# Editing a minibinder against a cyanobacterial WD-40 protein

The binder covers a patch of strands and connecting loops near the C-terminal end of the target sequence, a surface that offers both nonpolar side chains and backbone groups able to form hydrogen bonds. The target is a WD-40 repeat-containing protein from Cyanophyceae, possibly just one domain of it, and the binder is an 85-residue minibinder.

Target sequence: MVNCVAITPDGQTIASASNDKTIRLWNRRRYQQRSILTGHTGWVTSIAISPDGQTIASGSADKTVRLWNLHTEKPIFSLTGHSTAVLSIAISPDGETVVSASINEVKLWSLRTGELLRNLNGCYPVTFSPDGQILVSGGGKGNIKIWR

Starting binder: GLSSLFSGVNKVEFSKDDSILFAAQRIKKGHYKLFKINIKNVKDGETITVFKDGKVFVNGKELQSKPKELTEEELDEFIKKIKKQ

Predicted starting complex, target first:
């Protein structure tokens, strides 16, 4: 089962996150699988591609966020700290921040260094405003939280 | 169709200038309530609550809201329009 799909900014590569614990990369022109990113030990629930097309961020039921280099197809970081499954991932429009969310945790990480920057009292799902100045998260029970 | 269900609000989208949050709440299969919420003065960490009766609150204070009821097709079309702008 495919949980999430993302397309590179140049439109040439499609990434898919799957319950088989992998991220599959597809060549859009050839309509064929190009490669498989392995390393997660649980379902890959959410993915995002950086605005420069160089990095994939993935969230998994294994409670980790992983960053991958799209060009080399190798892992960059494995980010630990969530106490439960990561269910939602987003990358800021400026390409500097990854946000990850579980049922009761929201964490912001540096895309460049993998460093945990901030913990927010929120939950999945997460998304950035187009200019990156506002983050929206869930707040539980129909609530929406705004983070500036 | 949204990819995941959680309490009340199924999808959010921003206006181009980030002053408005569009929130969609499923009311029954294929039917949504679309809220247009001015977030210009909503502060960091503040909570917006959207109720099934159409009321919207920020930290317990009610905002004026006139949600529109849309089919899933109409919601998808609306989202495409705001993403193109």
């Amino acid at each position: 089962m495919v949980n999430c799909v993302a397309i590179t900014p140049d439109g040439q590569t499609i990434a898919s996150a799957s319950n088989d614990k992998t991220i599959r990369l597809w060549n859009r022109r050839r309509y064929q699988q190009r490669s498989i990113l392995t390393g997660h030990t649980g379902w890959v629930t959410s993915i995002a591609i950086s605005p420069d097309g160089q990095t994939i961020a993935s969230g998994s039921a294994d409670k980790t966020v992983r960053l991958w280099n799209l060009h080399t197809e190798k892992p960059i970081f494995s980010l630990t700290g969530h106490s439960t499954a990561v269910l939602s991932i987003a990358i800021s429009p400026d390409g500097e921040t990854v946000v990850s969310a579980s049922i009761n945790e929201v964490k912001l990480w540096s895309l460049r260094t993998g460093e945990l920057l901030r913990n927010l009292n929120g939950c999945y799902p997460v998304t950035f405003s187009p200019d990156g100045q506002i983050l929206v998260s869930g707040g539980g029970k129909g609530n929406i939280k705004i983070w500036r | 169709g949204l990819s995941s269900l959680f309490s009340g609000v199924n999808k959010v989208e921003f206006s181009k200038d980030d002053s408005i949050l569009f929130a969609a709440q499923r009311i029954k299969k294929g039917h949504y309530k679309l809220f247009k919420i001015n977030i210009k003065n909503v502060k960091d960490g503040e909570t917006i609550t959207v109720f099934k009766d159409g009321k919207v609150f920020v930290n317990g204070k009610e905002l004026q809201s006139k949600p529109k009821e849309l089919t899933e097709e109409e919601l998808d079309e609306f989202i495409k329009k705001i993403k193109k702008q």

All structures and outcomes here are computed predictions, untested by experiment. Each round edits the baseline, meaning the best binder so far, and is judged against it.

1. Is the serine 7 to aspartate variant better, worse or tied? Result: Better, by a large predicted margin. In a binder loop, Ser7 makes two hydrogen bonds to the backbone of target Gly142, whereas Asp7 only grazes target Lys141. Nearby, binder Val9 gains a backbone hydrogen bond with target Lys141, binder Asn10 bonds to target Tyr124, and binder Val12 settles against target Pro125, although binder Asp18 loses its bond to target Ser129. The benefit therefore seems indirect, coming from a better seating of the neighbouring residues. Asp7 joins the baseline.

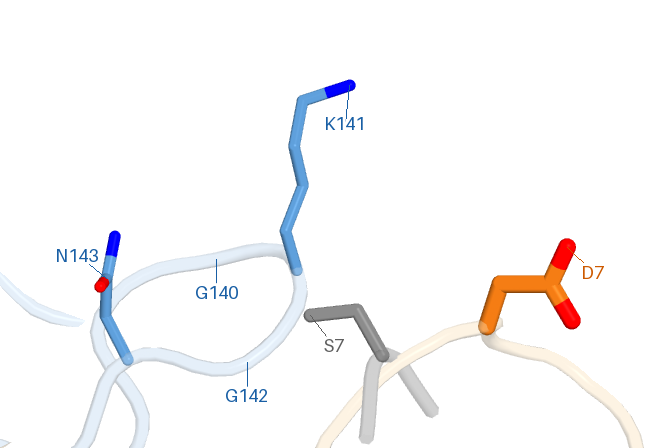
Serine 7 to aspartate beside target Lys141 and Gly142, with the old side chain gray, the new one orange and target residues blue. These views use one predicted model apiece and draw its polar contacts as dashes; the description keeps to bonds found in a majority of the models.

2. Does glutamate 46 to isoleucine compromise binding? Result: Yes, predicted binding is severely compromised. Glu46, in the binder's fourth strand, pairs backbone to backbone with target Ile146, but the variant cannot be placed reliably on the target. Isoleucine has the same backbone groups, so that contact does not explain the loss; a polar or acidic side chain may matter here. The baseline stands.

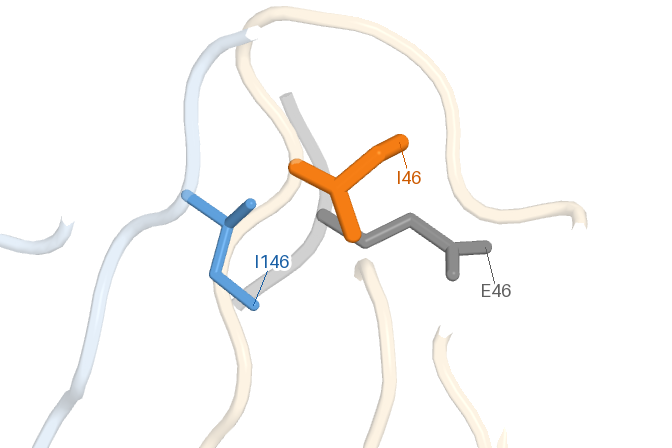
Glutamate 46 to isoleucine, with target Ile146.

3. With glycine 8 to arginine, asparagine 10 to leucine, valine 12 to alanine and glutamate 72 to arginine, does the variant bind less well than the baseline? Result: Yes, far less well in the prediction. In the binder's first strand, Val12 rests on target Pro125, Val126, Thr127 and Val136, while the smaller Ala12 scarcely reaches the last two. Binder Leu10 cannot keep the hydrogen bond to target Tyr124. The binder's loop residue Arg8 makes only glancing contacts, and its helix position 72 has no lasting contact either way. Lost packing and polar bonding are plausible causes, though no edit is isolated. All four are dropped.

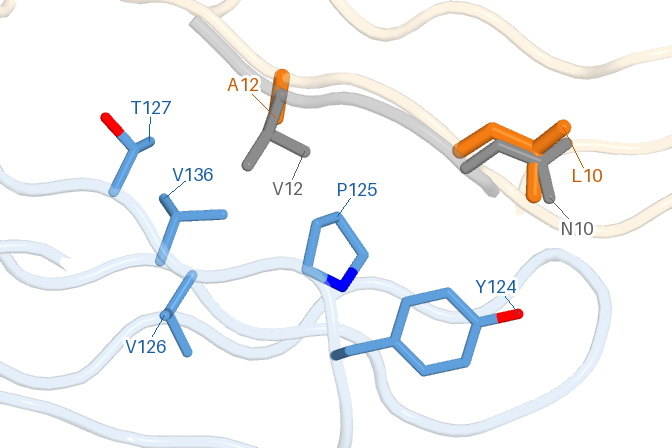
Valine 12 to alanine and asparagine 10 to leucine, with target Tyr124, Pro125, Thr127 and Val136.

4. True or false: combining asparagine 10 to isoleucine, valine 12 to leucine and phenylalanine 14 to tryptophan strengthens binding? Result: False; modelled binding gets much weaker. All three sit in the binder's first strand, where Asn10 bonds to target Tyr124, Val12 covers the patch around target Pro125, and Phe14 lies against target Thr127 through Pro130, Ile134 and Val136. No dependable arrangement emerges for the variant. Tryptophan may overfill the space that phenylalanine occupies, but the edits cannot be separated, and none is kept.

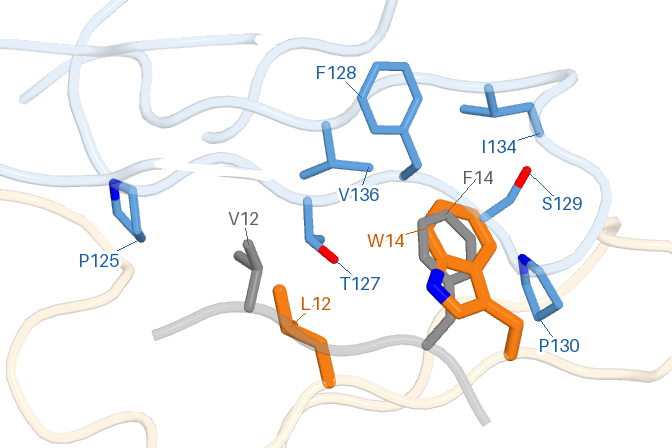
Phenylalanine 14 to tryptophan and valine 12 to leucine, with target Pro125, Pro130, Ile134 and Val136.

5. What happens to binding with leucine 2 to glutamate, valine 9 to methionine, phenylalanine 14 to glutamine and threonine 47 to glycine? Result: It likely falls sharply. Binder Gln14 forms hydrogen bonds to target Ser129 and Asp131 but covers less than the aromatic ring does. In the binder's opening loop, Glu2 leaves target Thr45, and Met9 gives up target Lys141, Gly142 and Ile144. Binder Gly47 has no side chain to lay on target Asn143. The whole binder shifts, and the new polar contacts apparently cannot repay the lost packing. The baseline is unchanged.

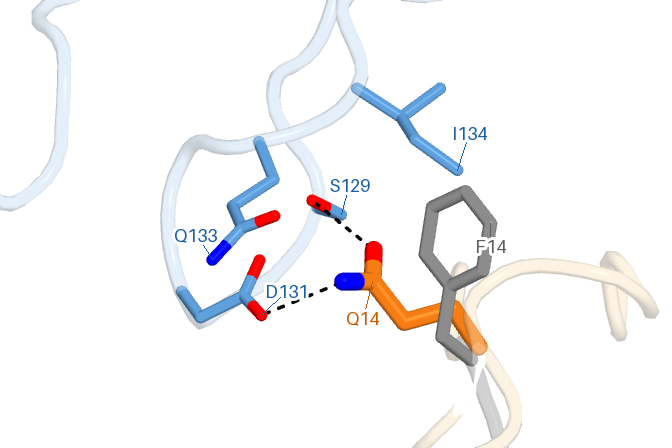
Phenylalanine 14 to glutamine near target Ser129, Asp131 and Ile134, with the old binder overlaid on the new pose.

6. Which tag fits valine 9 to isoleucine, asparagine 10 to aspartate and valine 12 to leucine together: better, worse or tie? Result: Better, as computed. Binder Ile9 keeps valine's contacts and adds target Pro125. Binder Leu12 still covers target Pro125 and Val136, while exchanging target Val126 and Thr127 for Ser137 and Ile144. Binder Asp10 loses the bond to target Tyr124. Slightly larger aliphatic side chains probably fill this nonpolar patch more fully, though the credit belongs to the set. Leu12 also appears in round 4, which points suspicion at its companions there. All three edits enter the baseline.

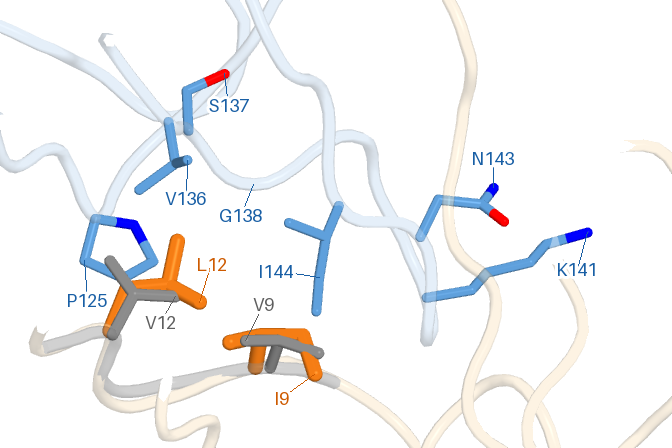
Valine 9 to isoleucine and valine 12 to leucine, with target Pro125, Val136, Ser137 and Ile144.

7. Is binding compromised by serine 15 to alanine, phenylalanine 22 to tyrosine, glutamine 25 to alanine and glutamate 73 to lysine? Result: It isn't; it is predicted to strengthen. Binder loop position 15 skims target Pro130 before and after. In the binder's second strand, position 25 loses a faint touch on target Gly142 and position 22 has no persistent contact, nor does position 73 in the helix. Binder Phe6 newly leans on target Gly142, but the contacts do little to explain the gain. All four edits are carried forward.

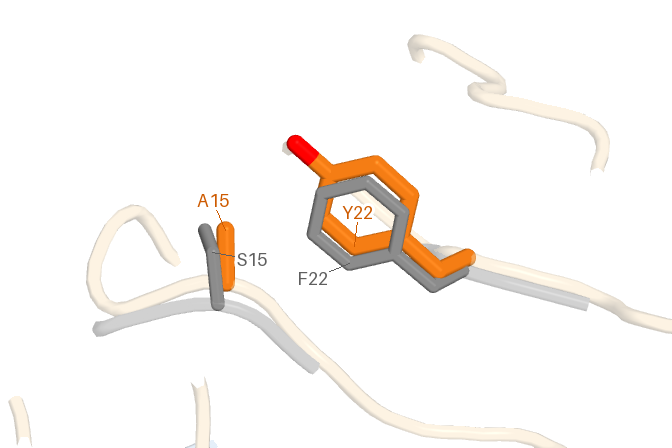
Serine 15 to alanine and phenylalanine 22 to tyrosine, with no target residue near enough to draw.

8. Does a variant with glutamate 13 to leucine, isoleucine 39 to tyrosine and aspartate 44 to phenylalanine bind less well than the baseline? Result: Yes, it is expected to bind less well. In a binder loop, Ile39 nestles against target Ile134 and Ile146 and bonds through its backbone to target Arg148; Tyr39 retains only target Ile134. Binder Phe44 replaces a hydrogen bond to target Arg148 with packing, while binder position 13 stays marginal. Aromatic bulk may fit this loop poorly. The edits are discarded.

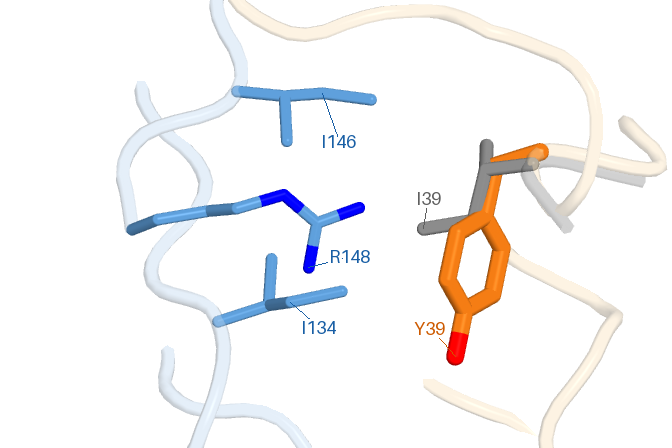
Isoleucine 39 to tyrosine, with target Ile134, Ile146 and Arg148.

9. True or false: isoleucine 48 to tyrosine strengthens binding? Result: False; predicted binding is far weaker. Ile48, in the binder's fourth strand, pairs its backbone with target Ile144 and sets its side chain against target Ile146. Tyr48 does neither, merely brushing target Asn143 and Ile144. Isoleucine suits strands and packs compactly, whereas the long phenol ring probably pushes the paired strands apart here. Ile48 stays.

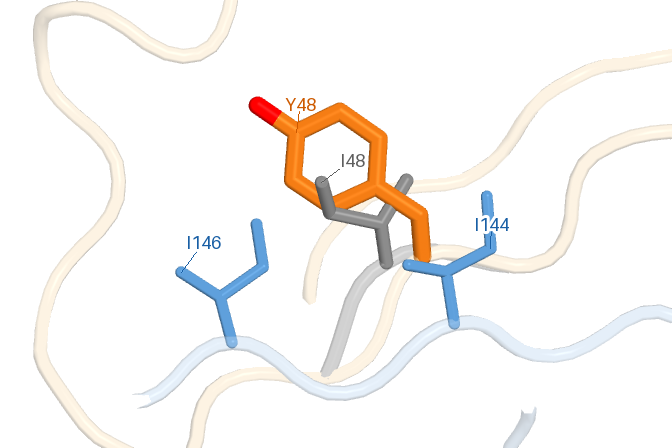
Isoleucine 48 to tyrosine, with target Ile144 and Ile146.

10. What happens to binding in the isoleucine 39 to tryptophan variant? Result: It likely drops a long way. Like tyrosine at this loop position, Trp39 keeps target Ile134 but loses target Ile146 and Arg148. The backbone bond between binder Glu46 and target Ile146 also disappears. This single edit supports the inference that a large ring here disturbs the adjoining strand pairing. The baseline keeps Ile39.

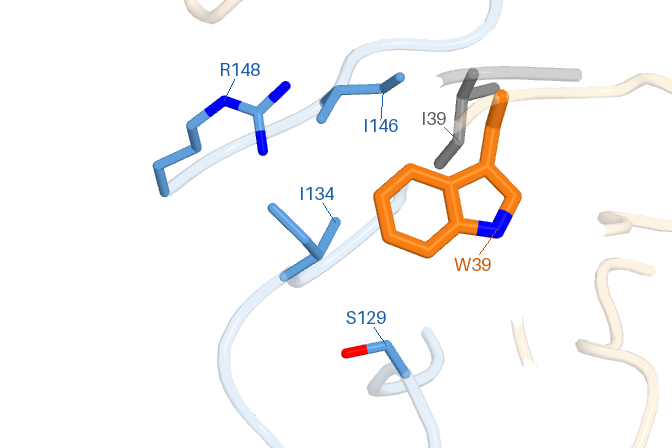
Isoleucine 39 to tryptophan, with target Ser129, Ile134, Ile146 and Arg148.

11. Better, worse or tie: aspartate 18 to serine, serine 19 to histidine, valine 42 to alanine and glutamate 46 to aspartate? Result: A predicted tie. Binder loop residue Asp18 lies close to the like charge of target Asp131, and Ser18 replaces that repulsion with an extra hydrogen bond. Binder Ala42 loses valine's packing on target Ile146, binder Asp46 preserves the backbone pairing, and binder position 19 remains uninvolved. The effects may be small or may cancel. The baseline stands.

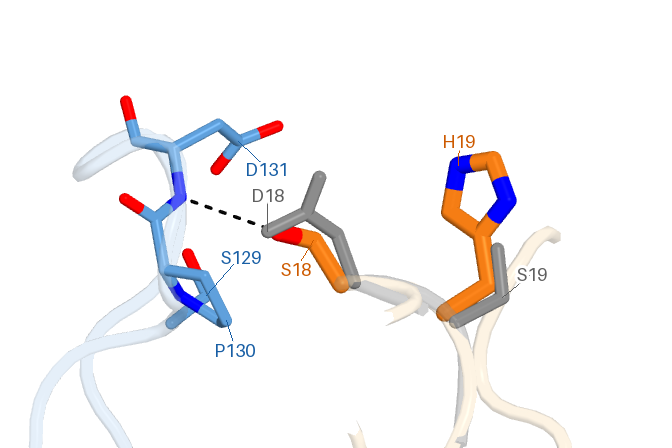
Aspartate 18 to serine and serine 19 to histidine, with target Ser129, Pro130 and Asp131.

12. Do leucine 12 to valine, glutamate 13 to isoleucine, isoleucine 27 to proline and valine 42 to leucine compromise binding? Result: Yes, modelled binding suffers greatly. The shorter binder Val12 touches target Thr127 but no longer reaches target Ser137 or Ile144. Binder Leu42 loses the packing on target Ile146, and binder Ile13 gives up only a faint contact. Position 27 has no stable hold on the target, yet proline lacks a backbone NH and could disrupt the binder's second strand. Any of these may contribute, and none is adopted.

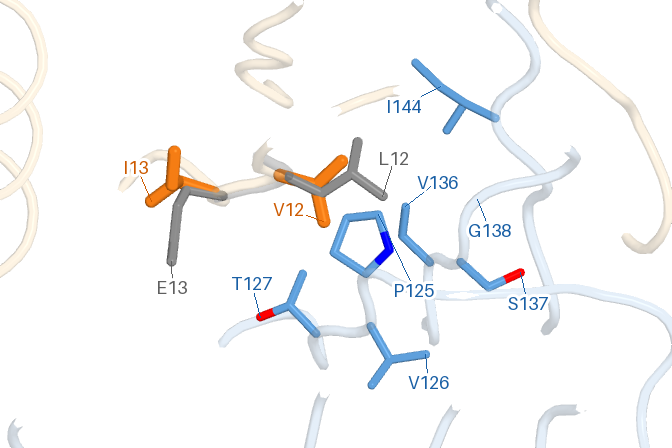
Leucine 12 to valine and glutamate 13 to isoleucine, with target Pro125, Thr127, Val136 and Ile144.

13. Does the lysine 43 to tyrosine variant bind less well than the baseline? Result: No, about as well in the prediction. Either side chain at this binder loop position only grazes target Ile146 and Arg148, so trading a positive charge for a ring presumably changes little at the interface. Lys43 is retained.

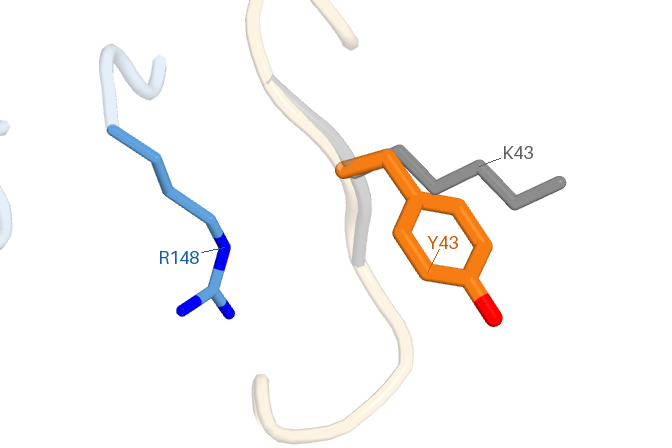
Lysine 43 to tyrosine, with target Arg148.

14. True or false: aspartate 18 to serine alone strengthens binding? Result: False; computed binding is essentially unchanged. Binder Ser18 keeps the bond to the backbone of target Asp131, adds one to its side chain and removes the charge repulsion. It also surrenders packing on target Ser129 and Pro130, which may offset those gains. Asp18 remains.

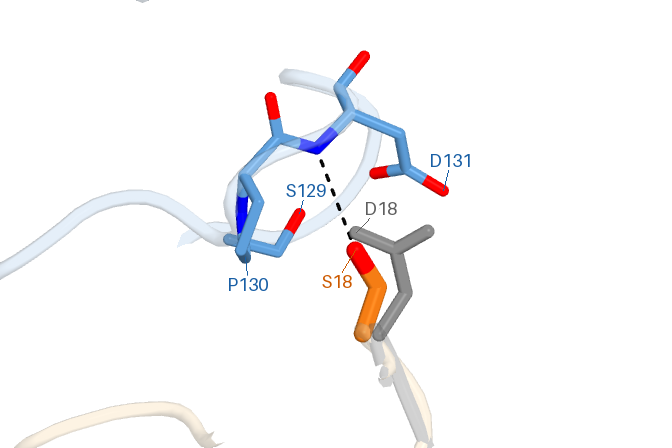
Aspartate 18 to serine, with target Ser129, Pro130 and Asp131.

15. What happens to binding with glutamate 46 to aspartate alone? Result: It likely stays put. The binder strand keeps its backbone bond with target Ile146, although binder Ile39 slips off that residue. Set beside round 2, this suggests that acidic or polar character matters more here than side-chain length. The baseline keeps Glu46.

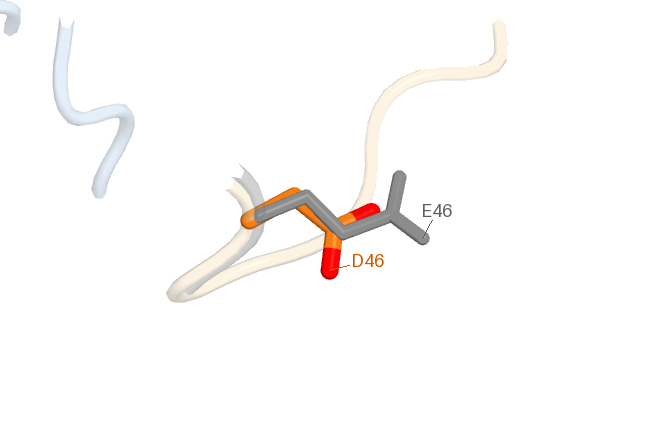
Glutamate 46 to aspartate, with no target residue close enough to show.

16. Is leucine 5 to alanine better, worse or a tie? Result: A tie, as modelled. In the binder's opening loop, Leu5 rests against target Lys141. Ala5 loses that contact, and binder Phe6 comes away from target Gly142, so these contacts appear to contribute little. Leu5 stays.

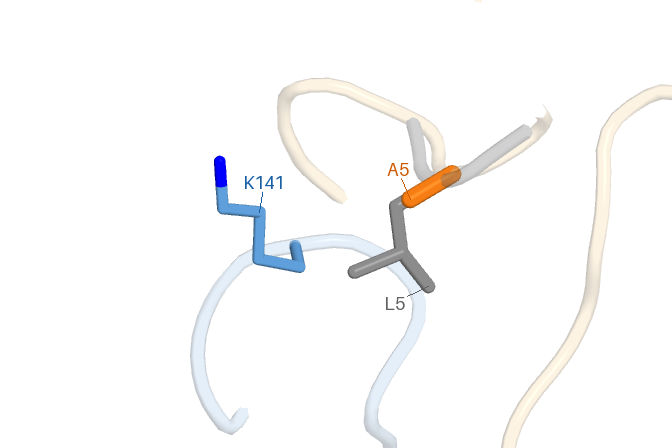
Leucine 5 to alanine, with target Lys141.

17. Is binding compromised by isoleucine 39 to aspartate, glutamate 46 to methionine, isoleucine 48 to leucine and valine 50 to asparagine? Result: Yes, heavily, according to the prediction. In the baseline, binder Glu46, Ile48 and Val50 form a ladder of backbone bonds with target Ile146, Ile144 and Gly142, while binder Ile39 covers target Ile134 and Ile146. The variant has no trustworthy placement. Aspartate would put a charge against nonpolar side chains, and asparagine favors strands less than valine does, but no single edit can be blamed. The baseline holds.

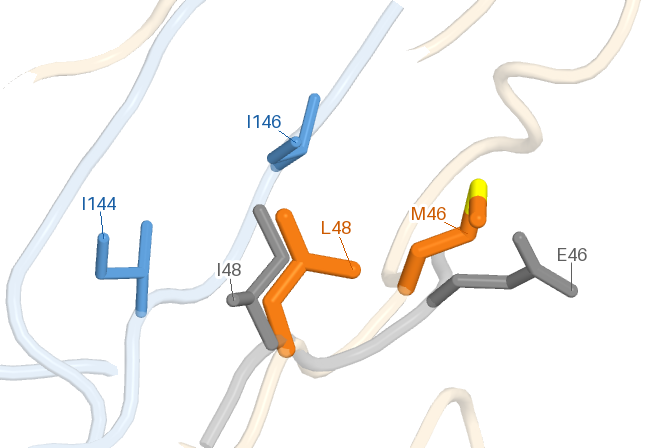
Isoleucine 48 to leucine and glutamate 46 to methionine, with target Ile144 and Ile146.

The best design is the baseline from round 7, carrying Asp7, Ile9, Asp10, Leu12, Ala15, Tyr22, Ala25 and Lys73. It is predicted to bind far better than the start, with a confidently modelled interface.

Final binder: GLSSLFDGIDKLEFAKDDSILYAAARIKKGHYKLFKINIKNVKDGETITVFKDGKVFVNGKELQSKPKELTEKELDEFIKKIKKQ

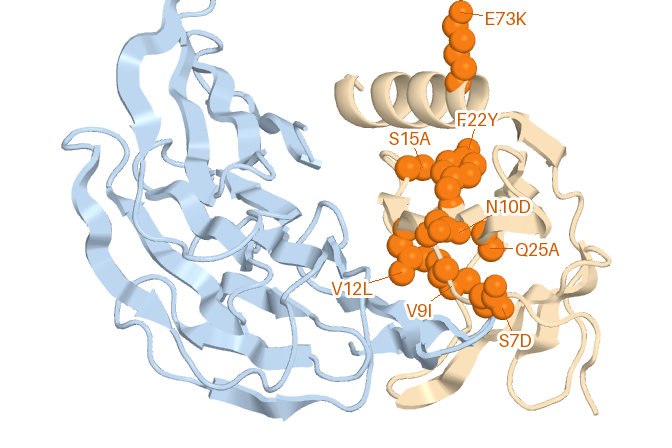
The whole final complex, with the target pale blue, the binder pale orange and side chains that differ from the start as orange spheres.

The predictions favor a binder that pairs a strand with the backbone of target Gly142, Ile144 and Ile146 and covers the adjacent nonpolar surface with closely fitting side chains. On the binder, that means medium aliphatic residues at 9 and 12, phenylalanine at 14, isoleucine at 39 and 48, and an acidic residue at 46, although the evidence for 9, 12 and 14 comes only from combined edits. Aspartate at 7 gives the one gain traceable to a single edit, apparently by helping its neighbours engage.

Binder positions 5, 18 and 43 tolerate the replacements tried, and an extra hydrogen bond at 18 brings no predicted advantage. The predictions disfavor large rings at 39 and 48 and isoleucine at 46. Less certainly, they argue against shrinking residue 12, replacing Phe14, putting proline in a strand, or exchanging nonpolar contact residues for polar ones.